Biochemist: The target is a putative toxin-antitoxin system toxin component of the PIN family, from Methylovulum psychrotolerans.

Target sequence: MSALIVLDTNILVSAMMETGSAHQALAACFKRQATPLVGSALLAEYESLLHRPELEPRYLLAPEDREALLDDFLAVCRWQSVYFTFRPNLPDEADNHVLELALAGGATTIVTQNVRDFQRGELRFPHLKILHPKDWLEELYHDHNDC

Starting minibinder: MSEREREEEERERREARAKKAVFLLAMAKELGKEDALEALDLARAVYEGDEEAAERFERTKREDPLAGPFVPILINYFRDYGPDEEYEAMREAI

A model of the two together, with the target as the first chain:
């Protein structure tokens, strides 16, 4: 059974803009090496950013291909409904819904390029790791070979 | 359309093609050489209307999640930029 994670919005977007660790993290999900959670708030963010005109020049893919890739990504996700909210905990309100999703679904890891944003809240969740995609990939592949 | 406008559109088209090739090669690397070459051939066959290839593609899309995203983007790449030179370049780069 693969680990449950949440890919922060910036991971999916960056995976379509460059070929670094965010791209590799997305690929690991397609390989079924982890199961990403998705809920209504996170999906809405994915859709919003994929259609954001000011980001258009940065994408490697045209809109049709971005939509197709998102659809294929959602097919490997587990849907998780979230019926609770915390009071504002993190500086960015968009980050609270990522945390809430992870907790509701029992994810072990949030993968994000902005690790510090998730570490600045008052609440602590000792069983939930917050990792940059590079660090997450090193952890993921340690069991198979030396990273 | 002015000469300047036509030249800019051609530049933008070349840039879009290059950007998509970068993404496709990165995905091919994650899939692995043997699987990426097989998917490349499948995508070309589907693009050319091979009925057995289309049936394999639908099965692959459901059974091999990484190959599933790769093949549709390749088909669009061939549609938009032509298959002959793009197939050969991609095959050589993989």
């Amino acid at each position: 059974m693969s680990a449950l994670i949440v890919l922060d919005t910036n991971i999916l977007v960056s995976a379509m803009m460059e070929t670094g660790s965010a791209h590799q993290a997305l690929a690991a999900c397609f390989k079924r090496q982890a199961t990403p959670l998705v809920g209504s708030a996170l999906l809405a963010e994915y859709e919003s950013l994929l259609h954001r005109p000011e980001l258009e020049p940065r994408y490697l893919l045209a809109p049709e291909d971005r939509e197709a890739l998102l659809d294929d990504f959602l097919a490997v996700c587990r849907w998780q409904s979230v019926y609770f909210t915390f009071r504002p905990n993190l500086p960015d309100e968009a980050d609270n819904h990522v945390l809430e999703l992870a907790l509701a679904g029992g994810a072990t890891t949030i993968v994000t390029q902005n690790v510090r944003d998730f570490q600045r809240g008052e609440l602590r969740f000792p069983h939930l790791k917050i990792l940059h995609p590079k660090d997450w990939l090193e952890e993921l592949y340690h069991d198979h070979n030396d990273c | 359309m002015s000469e300047r406008e036509r030249e800019e559109e051609e530049r933008e088209r070349r840039e879009a093609r290059a950007k998509k090739a970068v993404f496709l090669l990165a995905m091919a690397k994650e899939l692995g050489k043997e699987d990426a070459l097989e998917a490349l051939d499948l995508a070309r066959a589907v693009y050319e209307g091979d009925e057995e290839a289309a049936e394999r593609f639908e099965r692959t899309k459901r059974e091999d999640p990484l190959a599933g995203p790769f093949v549709p983007i390749l088909i669009n790449y061939f549609r938009d930029y032509g298959p002959d030179e793009e197939y050969e370049a991609m095959r050589e780069a993989i």

Structural biologist: All the structures and binding outcomes here are computed predictions, not measurements.

Biochemist: What happens with arginine in place of the binder's Asp80, a helix 4 residue with no steady target contact?

Structural biologist: It is expected to hurt badly. The mutant has no reliable predicted placement on the target, and the contacts don't explain why. The starting design remains the current lead.

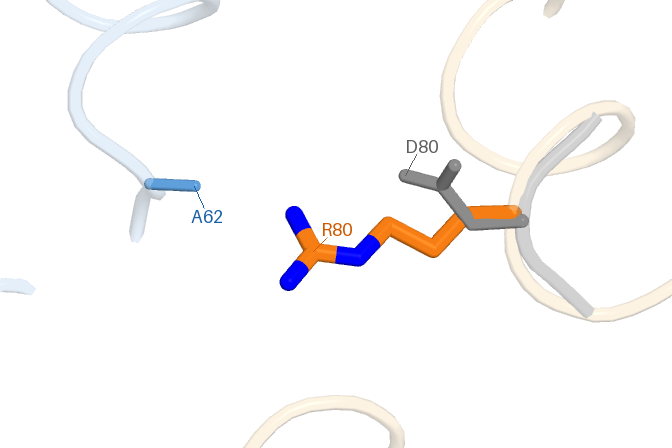
Arginine in place of Asp80, overlaid on the earlier pose near target Ala62, with the old side chain gray, the new one orange and target residues blue. In every panel, a dashed line is a polar contact in that particular model; the text counts only contacts that most of the models share.

Biochemist: What about serine in place of Lys20 in helix 1, plus histidine in place of Pro72 in helix 4? Lys20 has a backbone hydrogen bond with target Leu60 and a salt bridge to target Asp65; Pro72 has no lasting contact.

Structural biologist: This mutant comes out ahead in the prediction and becomes the current lead. Ser20 only grazes Leu60, while His72 rests against target Ala68 and the binder's Pro69 reaches target Leu69. Added packing, or a more regular helix without Pro72, may outweigh the lost salt bridge, but neither substitution can be credited alone.

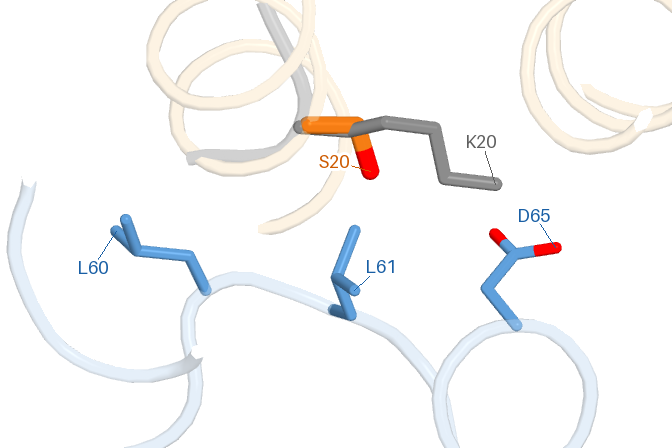
Serine in place of Lys20, with target Leu60, Leu61 and Asp65.

Biochemist: And proline in place of Ser2, in a binder loop that makes no steady contact?

Structural biologist: The prediction is essentially unchanged. Proline also stays off the target, so the interface probably doesn't feel it. Ser2 stays.

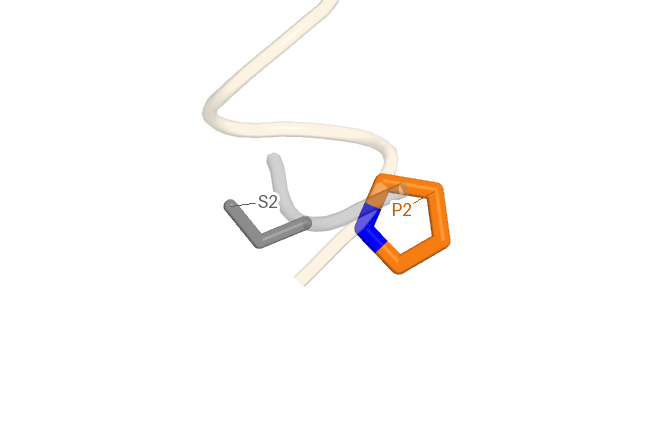
Proline in place of Ser2, with the binders overlaid and no target residue close enough to draw.

Biochemist: Ile73, in helix 4, lies against target Leu61 and Asp65. How does leucine do there?

Structural biologist: It comes out level and isn't kept. Leu73 touches Asp65 but not Leu61, the binder's Pro69 loses target Leu69, and its Asp80 sits near the like-charged Asp65. A similar hydrophobic side chain seems adequate despite these shifts.

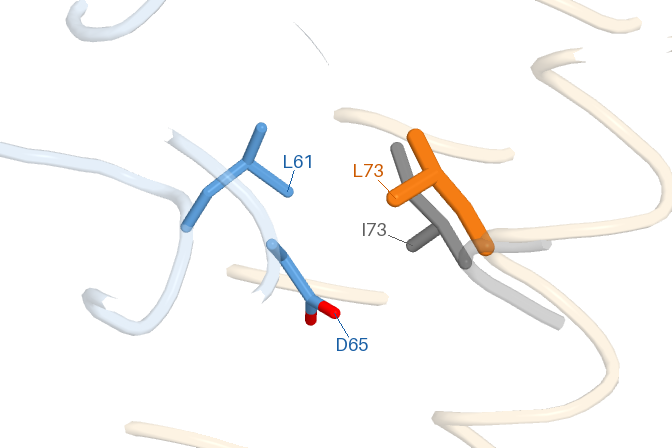
Leucine in place of Ile73, with target Leu61 and Asp65.

Biochemist: Further along that helix, Asn76 hydrogen-bonds to target Asp65. What about arginine in its place?

Structural biologist: It is expected neither to help nor to hurt, so Asn76 remains. Arginine forms a salt bridge with Asp65 and lies against target Glu64, while the binder's Val22 meets target Leu60. The charge suits this acidic patch, but the cost of shedding water may offset it.

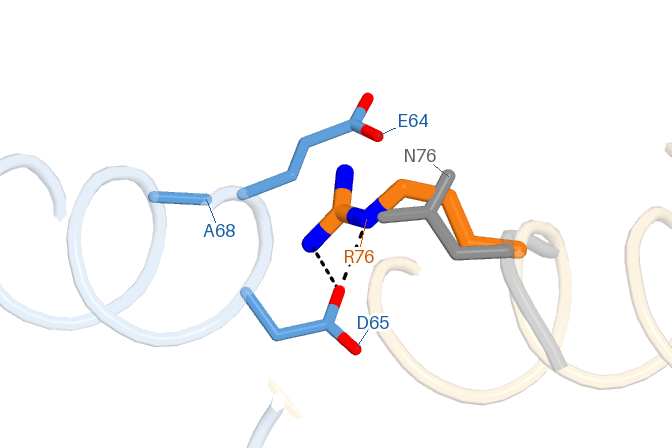
Arginine in place of Asn76, with target Glu64, Asp65 and Ala68.

Biochemist: Suppose alanine goes in place of Pro69, which sits in helix 4 against target Phe30, Leu69 and Asp72?

Structural biologist: That is expected to help, and the current lead now carries Ala69 along with Ser20 and His72. Alanine keeps Phe30 and Asp72. The binder's His72 gains packing and a hydrogen bond with Asp72, and its Ile73 trades target Asp65 for Leu69, a better hydrophobic match. Removing the proline ring plausibly lets the helix settle more closely.

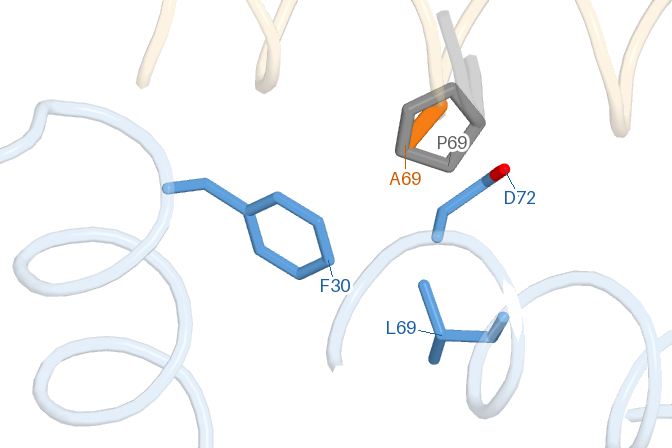
Alanine in place of Pro69, with target Phe30, Leu69 and Asp72.

Biochemist: What about glycine in place of that Ala69, with glutamine in place of Arg62? The arginine, in helix 3, has a backbone hydrogen bond with target Arg32.

Structural biologist: Predicted binding hardly moves, and neither is adopted. Gln62 preserves the bond, while Gly69 loses Phe30 and only brushes Asp72. That suggests alanine's advantage owes more to removing proline than to its own methyl group, though the paired substitution clouds this.

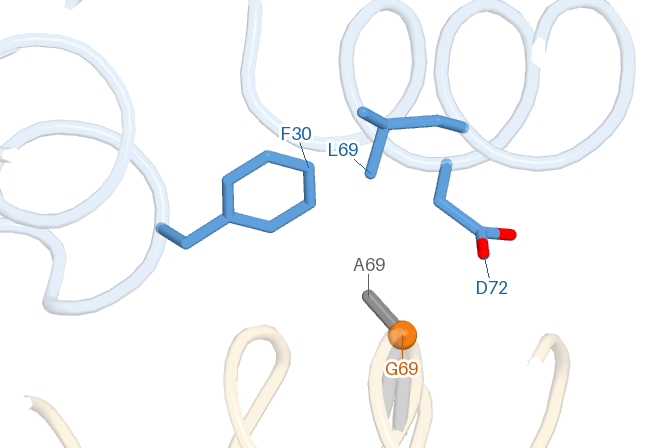
Glycine in place of Ala69, with target Phe30, Leu69 and Asp72.

Biochemist: In helix 1, Met27 just skims target His23. What does asparagine do in its place?

Structural biologist: It leaves the prediction much as it is, so Met27 stays. Asparagine skims His23 too, and methionine probably has little to lose there. The binder's Phe23 slips off target Met16, while its Ile73 regains target Asp65.

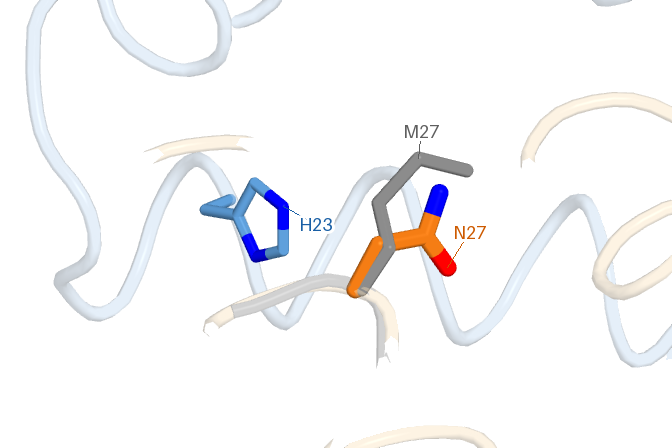
Asparagine in place of Met27, with target His23.

Biochemist: How about leucine in place of Asn76, the hydrogen-bond partner of target Asp65?

Structural biologist: The prediction is a tie, and the current lead stands. Leucine rests on Asp65 without a hydrogen bond, and the binder's Ile73 exchanges target Leu61 for Asp65. With asparagine, arginine and leucine faring alike, a polar bond here appears dispensable.

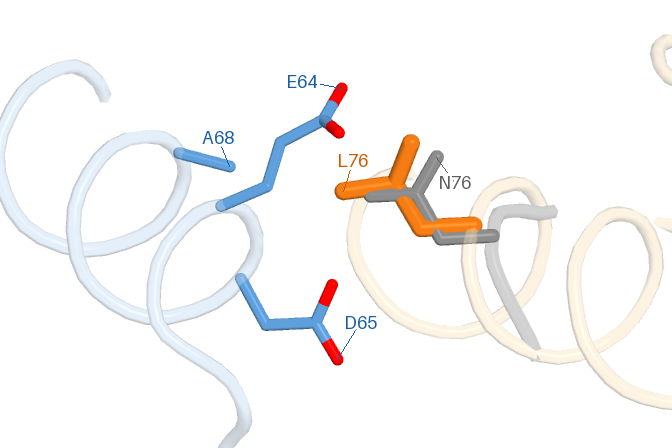
Leucine in place of Asn76, with target Glu64, Asp65 and Ala68.

Biochemist: Consider arginine in place of Lys19 and tyrosine in place of Arg62. Lys19, in helix 1, hydrogen-bonds to the backbone of target Pro57 and leans on Leu60; Arg62 has its bond to target Arg32.

Structural biologist: The pair comes out even and is set aside. Arg19 keeps Leu60 but loses the Pro57 bond, and the binder's Ile73 adds target Asp65. Tyr62 retains the Arg32 bond, presumably because that needs only the binder's main chain.

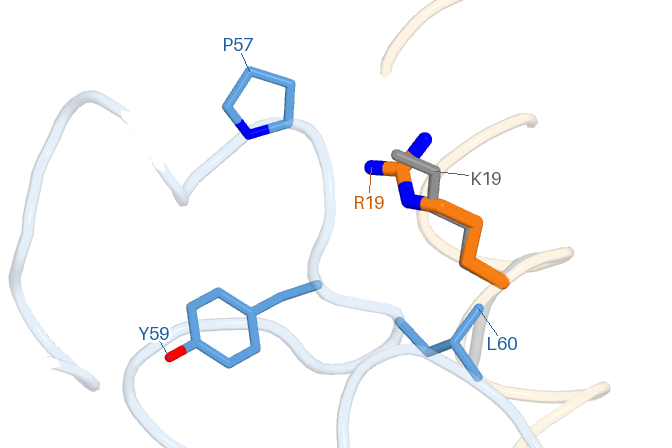
Arginine in place of Lys19, with target Pro57, Tyr59 and Leu60.

Biochemist: Pro65, in helix 4, nestles against target Phe30, Arg32 and Val76. What if lysine takes its place?

Structural biologist: No real change is predicted, so proline stays. Lysine still covers Phe30 and Val76, perhaps using its hydrocarbon stem. The binder's contacts from positions 62 and 65 to Arg32 disappear, as does its Leu66 contact with target Ala27, suggesting these matter little.

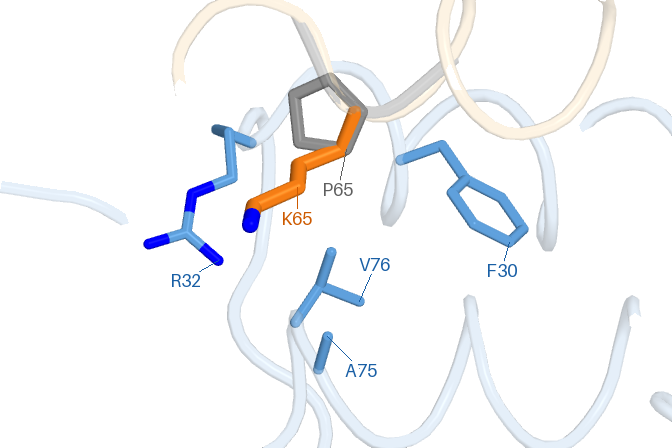
Lysine in place of Pro65, with target Phe30, Arg32, Ala75 and Val76.

Biochemist: And aspartate in place of Glu30? This helix 1 residue touches target Ala27 and makes both a salt bridge and a backbone hydrogen bond with target Lys31.

Structural biologist: It comes out neither ahead nor behind, and Glu30 is retained. The shorter acid loses the salt bridge but keeps the other contacts and hydrogen-bonds to target His23, which may compensate. The binder's Pro65 and Leu66 lose target Phe30 and Ala27, respectively.

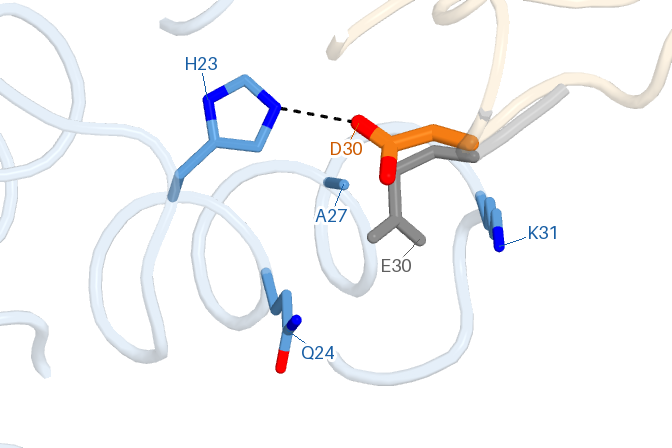
Aspartate in place of Glu30, with target His23, Gln24, Ala27 and Lys31.

Biochemist: One helical turn back, Ala26 sits against target Thr19 and His23. What about tyrosine in its place?

Structural biologist: The mutant is expected to do about as well as the current lead, which keeps alanine. The ring adds target Glu18 and Leu60, and the binder's Glu30 reaches target His23 and Gln24. There seems to be room for bulk, but more contact brings no predicted reward.

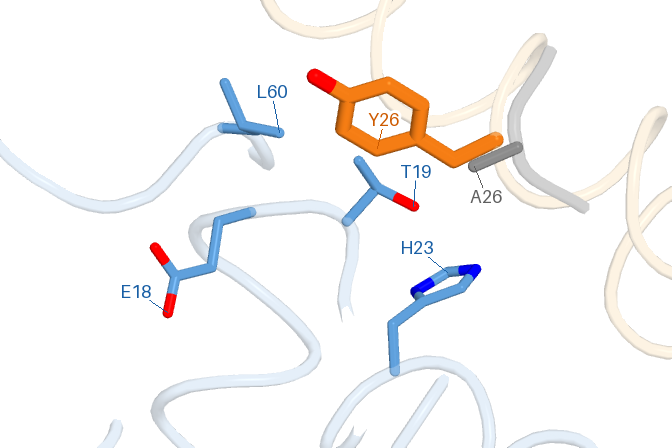
Tyrosine in place of Ala26, with target Glu18, Thr19, His23 and Leu60.

Biochemist: How does asparagine fare in place of Pro65, against target Phe30, Arg32 and Val76?

Structural biologist: The prediction holds steady, and Pro65 stays. Asparagine keeps Phe30 and Val76 and hydrogen-bonds to Arg32, while the binder's Arg62 loses its own bond there. Unlike Pro69, this proline seems no handicap, perhaps because proline fits well near the start of a helix.

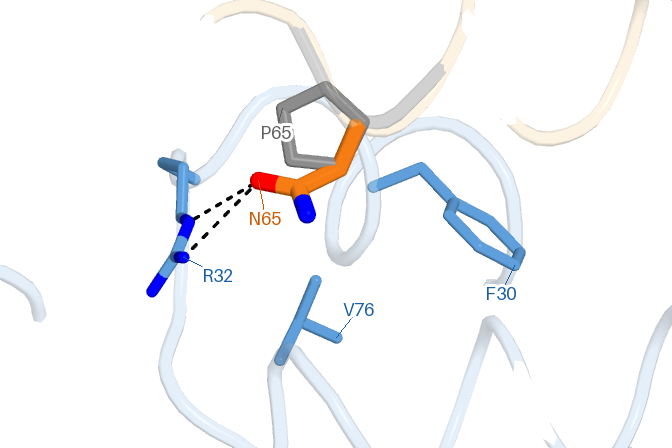
Asparagine in place of Pro65, with target Phe30, Arg32 and Val76.

Biochemist: Take histidine in place of Lys19, which contacts target Pro57 and Leu60, together with phenylalanine in place of Met27, which skims target His23.

Structural biologist: They come out on a par with the current lead and aren't carried forward. His19 keeps only Leu60, while Phe27 fits against target His23, Phe30 and Leu69. An aromatic ring suits that largely hydrophobic patch, but I can't tell whether the substitutions cancel or are both neutral.

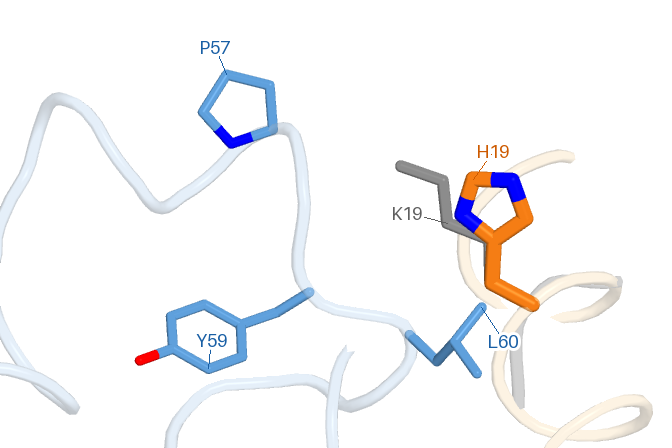
Histidine in place of Lys19, with target Pro57, Tyr59 and Leu60.

Biochemist: What about leucine in place of Glu63, a helix 3 residue in marginal contact with target Arg32?

Structural biologist: Expected binding is much the same, so Glu63 remains. Leucine makes no steady contact, though the binder's Ile73 picks up target Asp65. The glutamate is probably too peripheral for its charge to count.

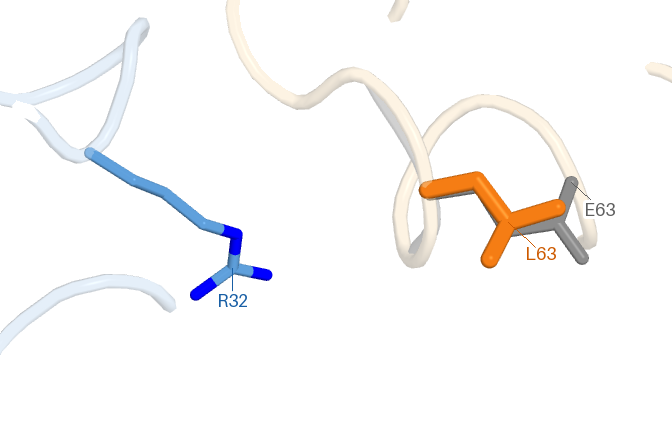
Leucine in place of Glu63, with target Arg32.

Biochemist: Suppose isoleucine goes in place of Phe23 and asparagine in place of Ala69? Phe23, in helix 1, sits among target Met16, His23, Leu60, Leu61 and Leu69; Ala69 touches target Phe30 and Asp72.

Structural biologist: The mutant comes out far behind in the prediction, with no dependable binding arrangement, and is dropped. Isoleucine may underfill the ring's hydrophobic pocket, or asparagine may crowd a polar group against Phe30. Either or both could be responsible.

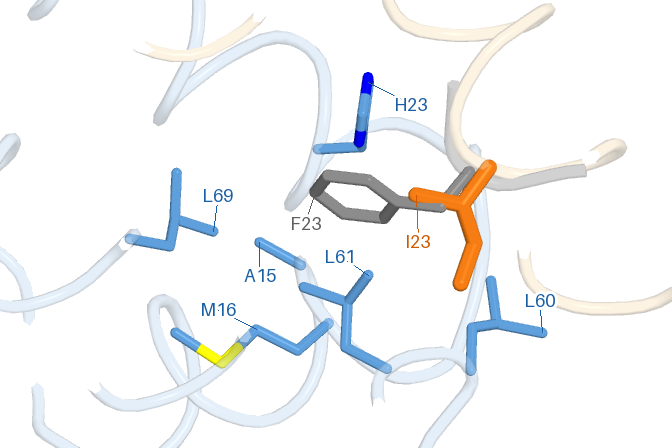
Isoleucine in place of Phe23, overlaid on the earlier pose, with target Ala15, Met16, His23, Leu60, Leu61 and Leu69.

Biochemist: And methionine in place of Lys19, beside target Pro57 and Leu60, with tryptophan in place of Arg62, the partner of target Arg32?

Structural biologist: That makes no appreciable difference to the prediction, and neither is kept. Met19 gives up the Pro57 bond but covers Leu60, as arginine and histidine do, and Trp62 keeps the backbone bond. Both positions appear tolerant.

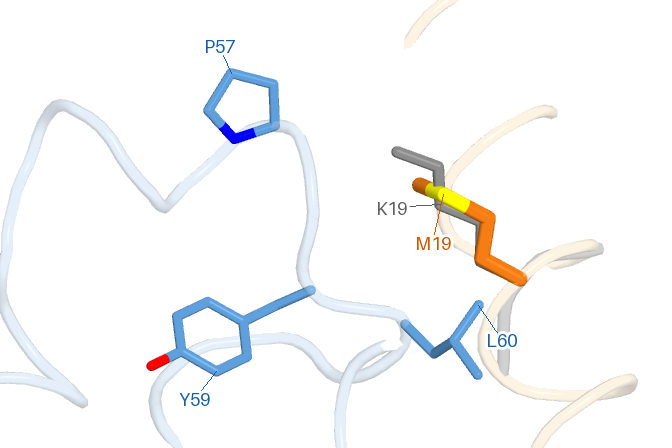
Methionine in place of Lys19, with target Pro57, Tyr59 and Leu60.

Biochemist: Which design is best overall?

Structural biologist: The current lead, with serine in place of Lys20, alanine in place of Pro69 and histidine in place of Pro72. It comes out far ahead of the start in the prediction, with a confidently modelled interface.

Final sequence: MSEREREEEERERREARAKSAVFLLAMAKELGKEDALEALDLARAVYEGDEEAAERFERTKREDPLAGAFVHILINYFRDYGPDEEYEAMREAI

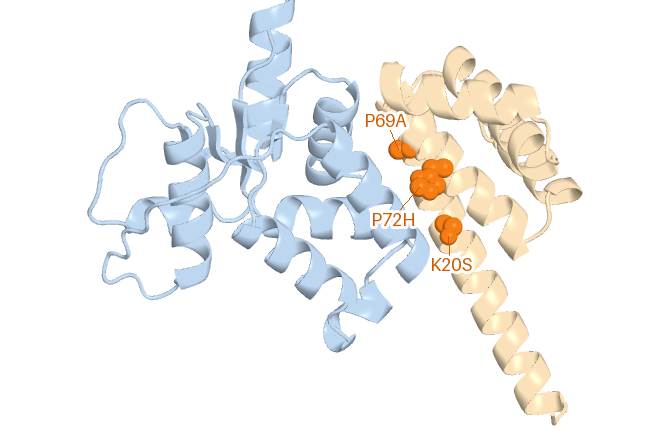
The final complex, with the target pale blue, the binder pale orange and the changed side chains as orange spheres.

Biochemist: So what does this target want from a binder?

Structural biologist: The predictions favor hydrophobic packing from helices 1 and 4. The binder's Phe23 fills the pocket around target Met16, Leu60, Leu61 and Leu69, with isoleucine or leucine at 73 nearby and Leu66 against target Phe30. They favor a small residue other than proline at binder position 69, and designs with His72, which can hydrogen-bond to target Asp72.

Around that core, binder positions 19, 26, 27, 30, 62, 63, 65 and 76 tolerate the alternatives tried, and extra contacts or salt bridges there bring no clear predicted gain. The predictions argue against arginine at 80 and against combining isoleucine at 23 with asparagine at 69.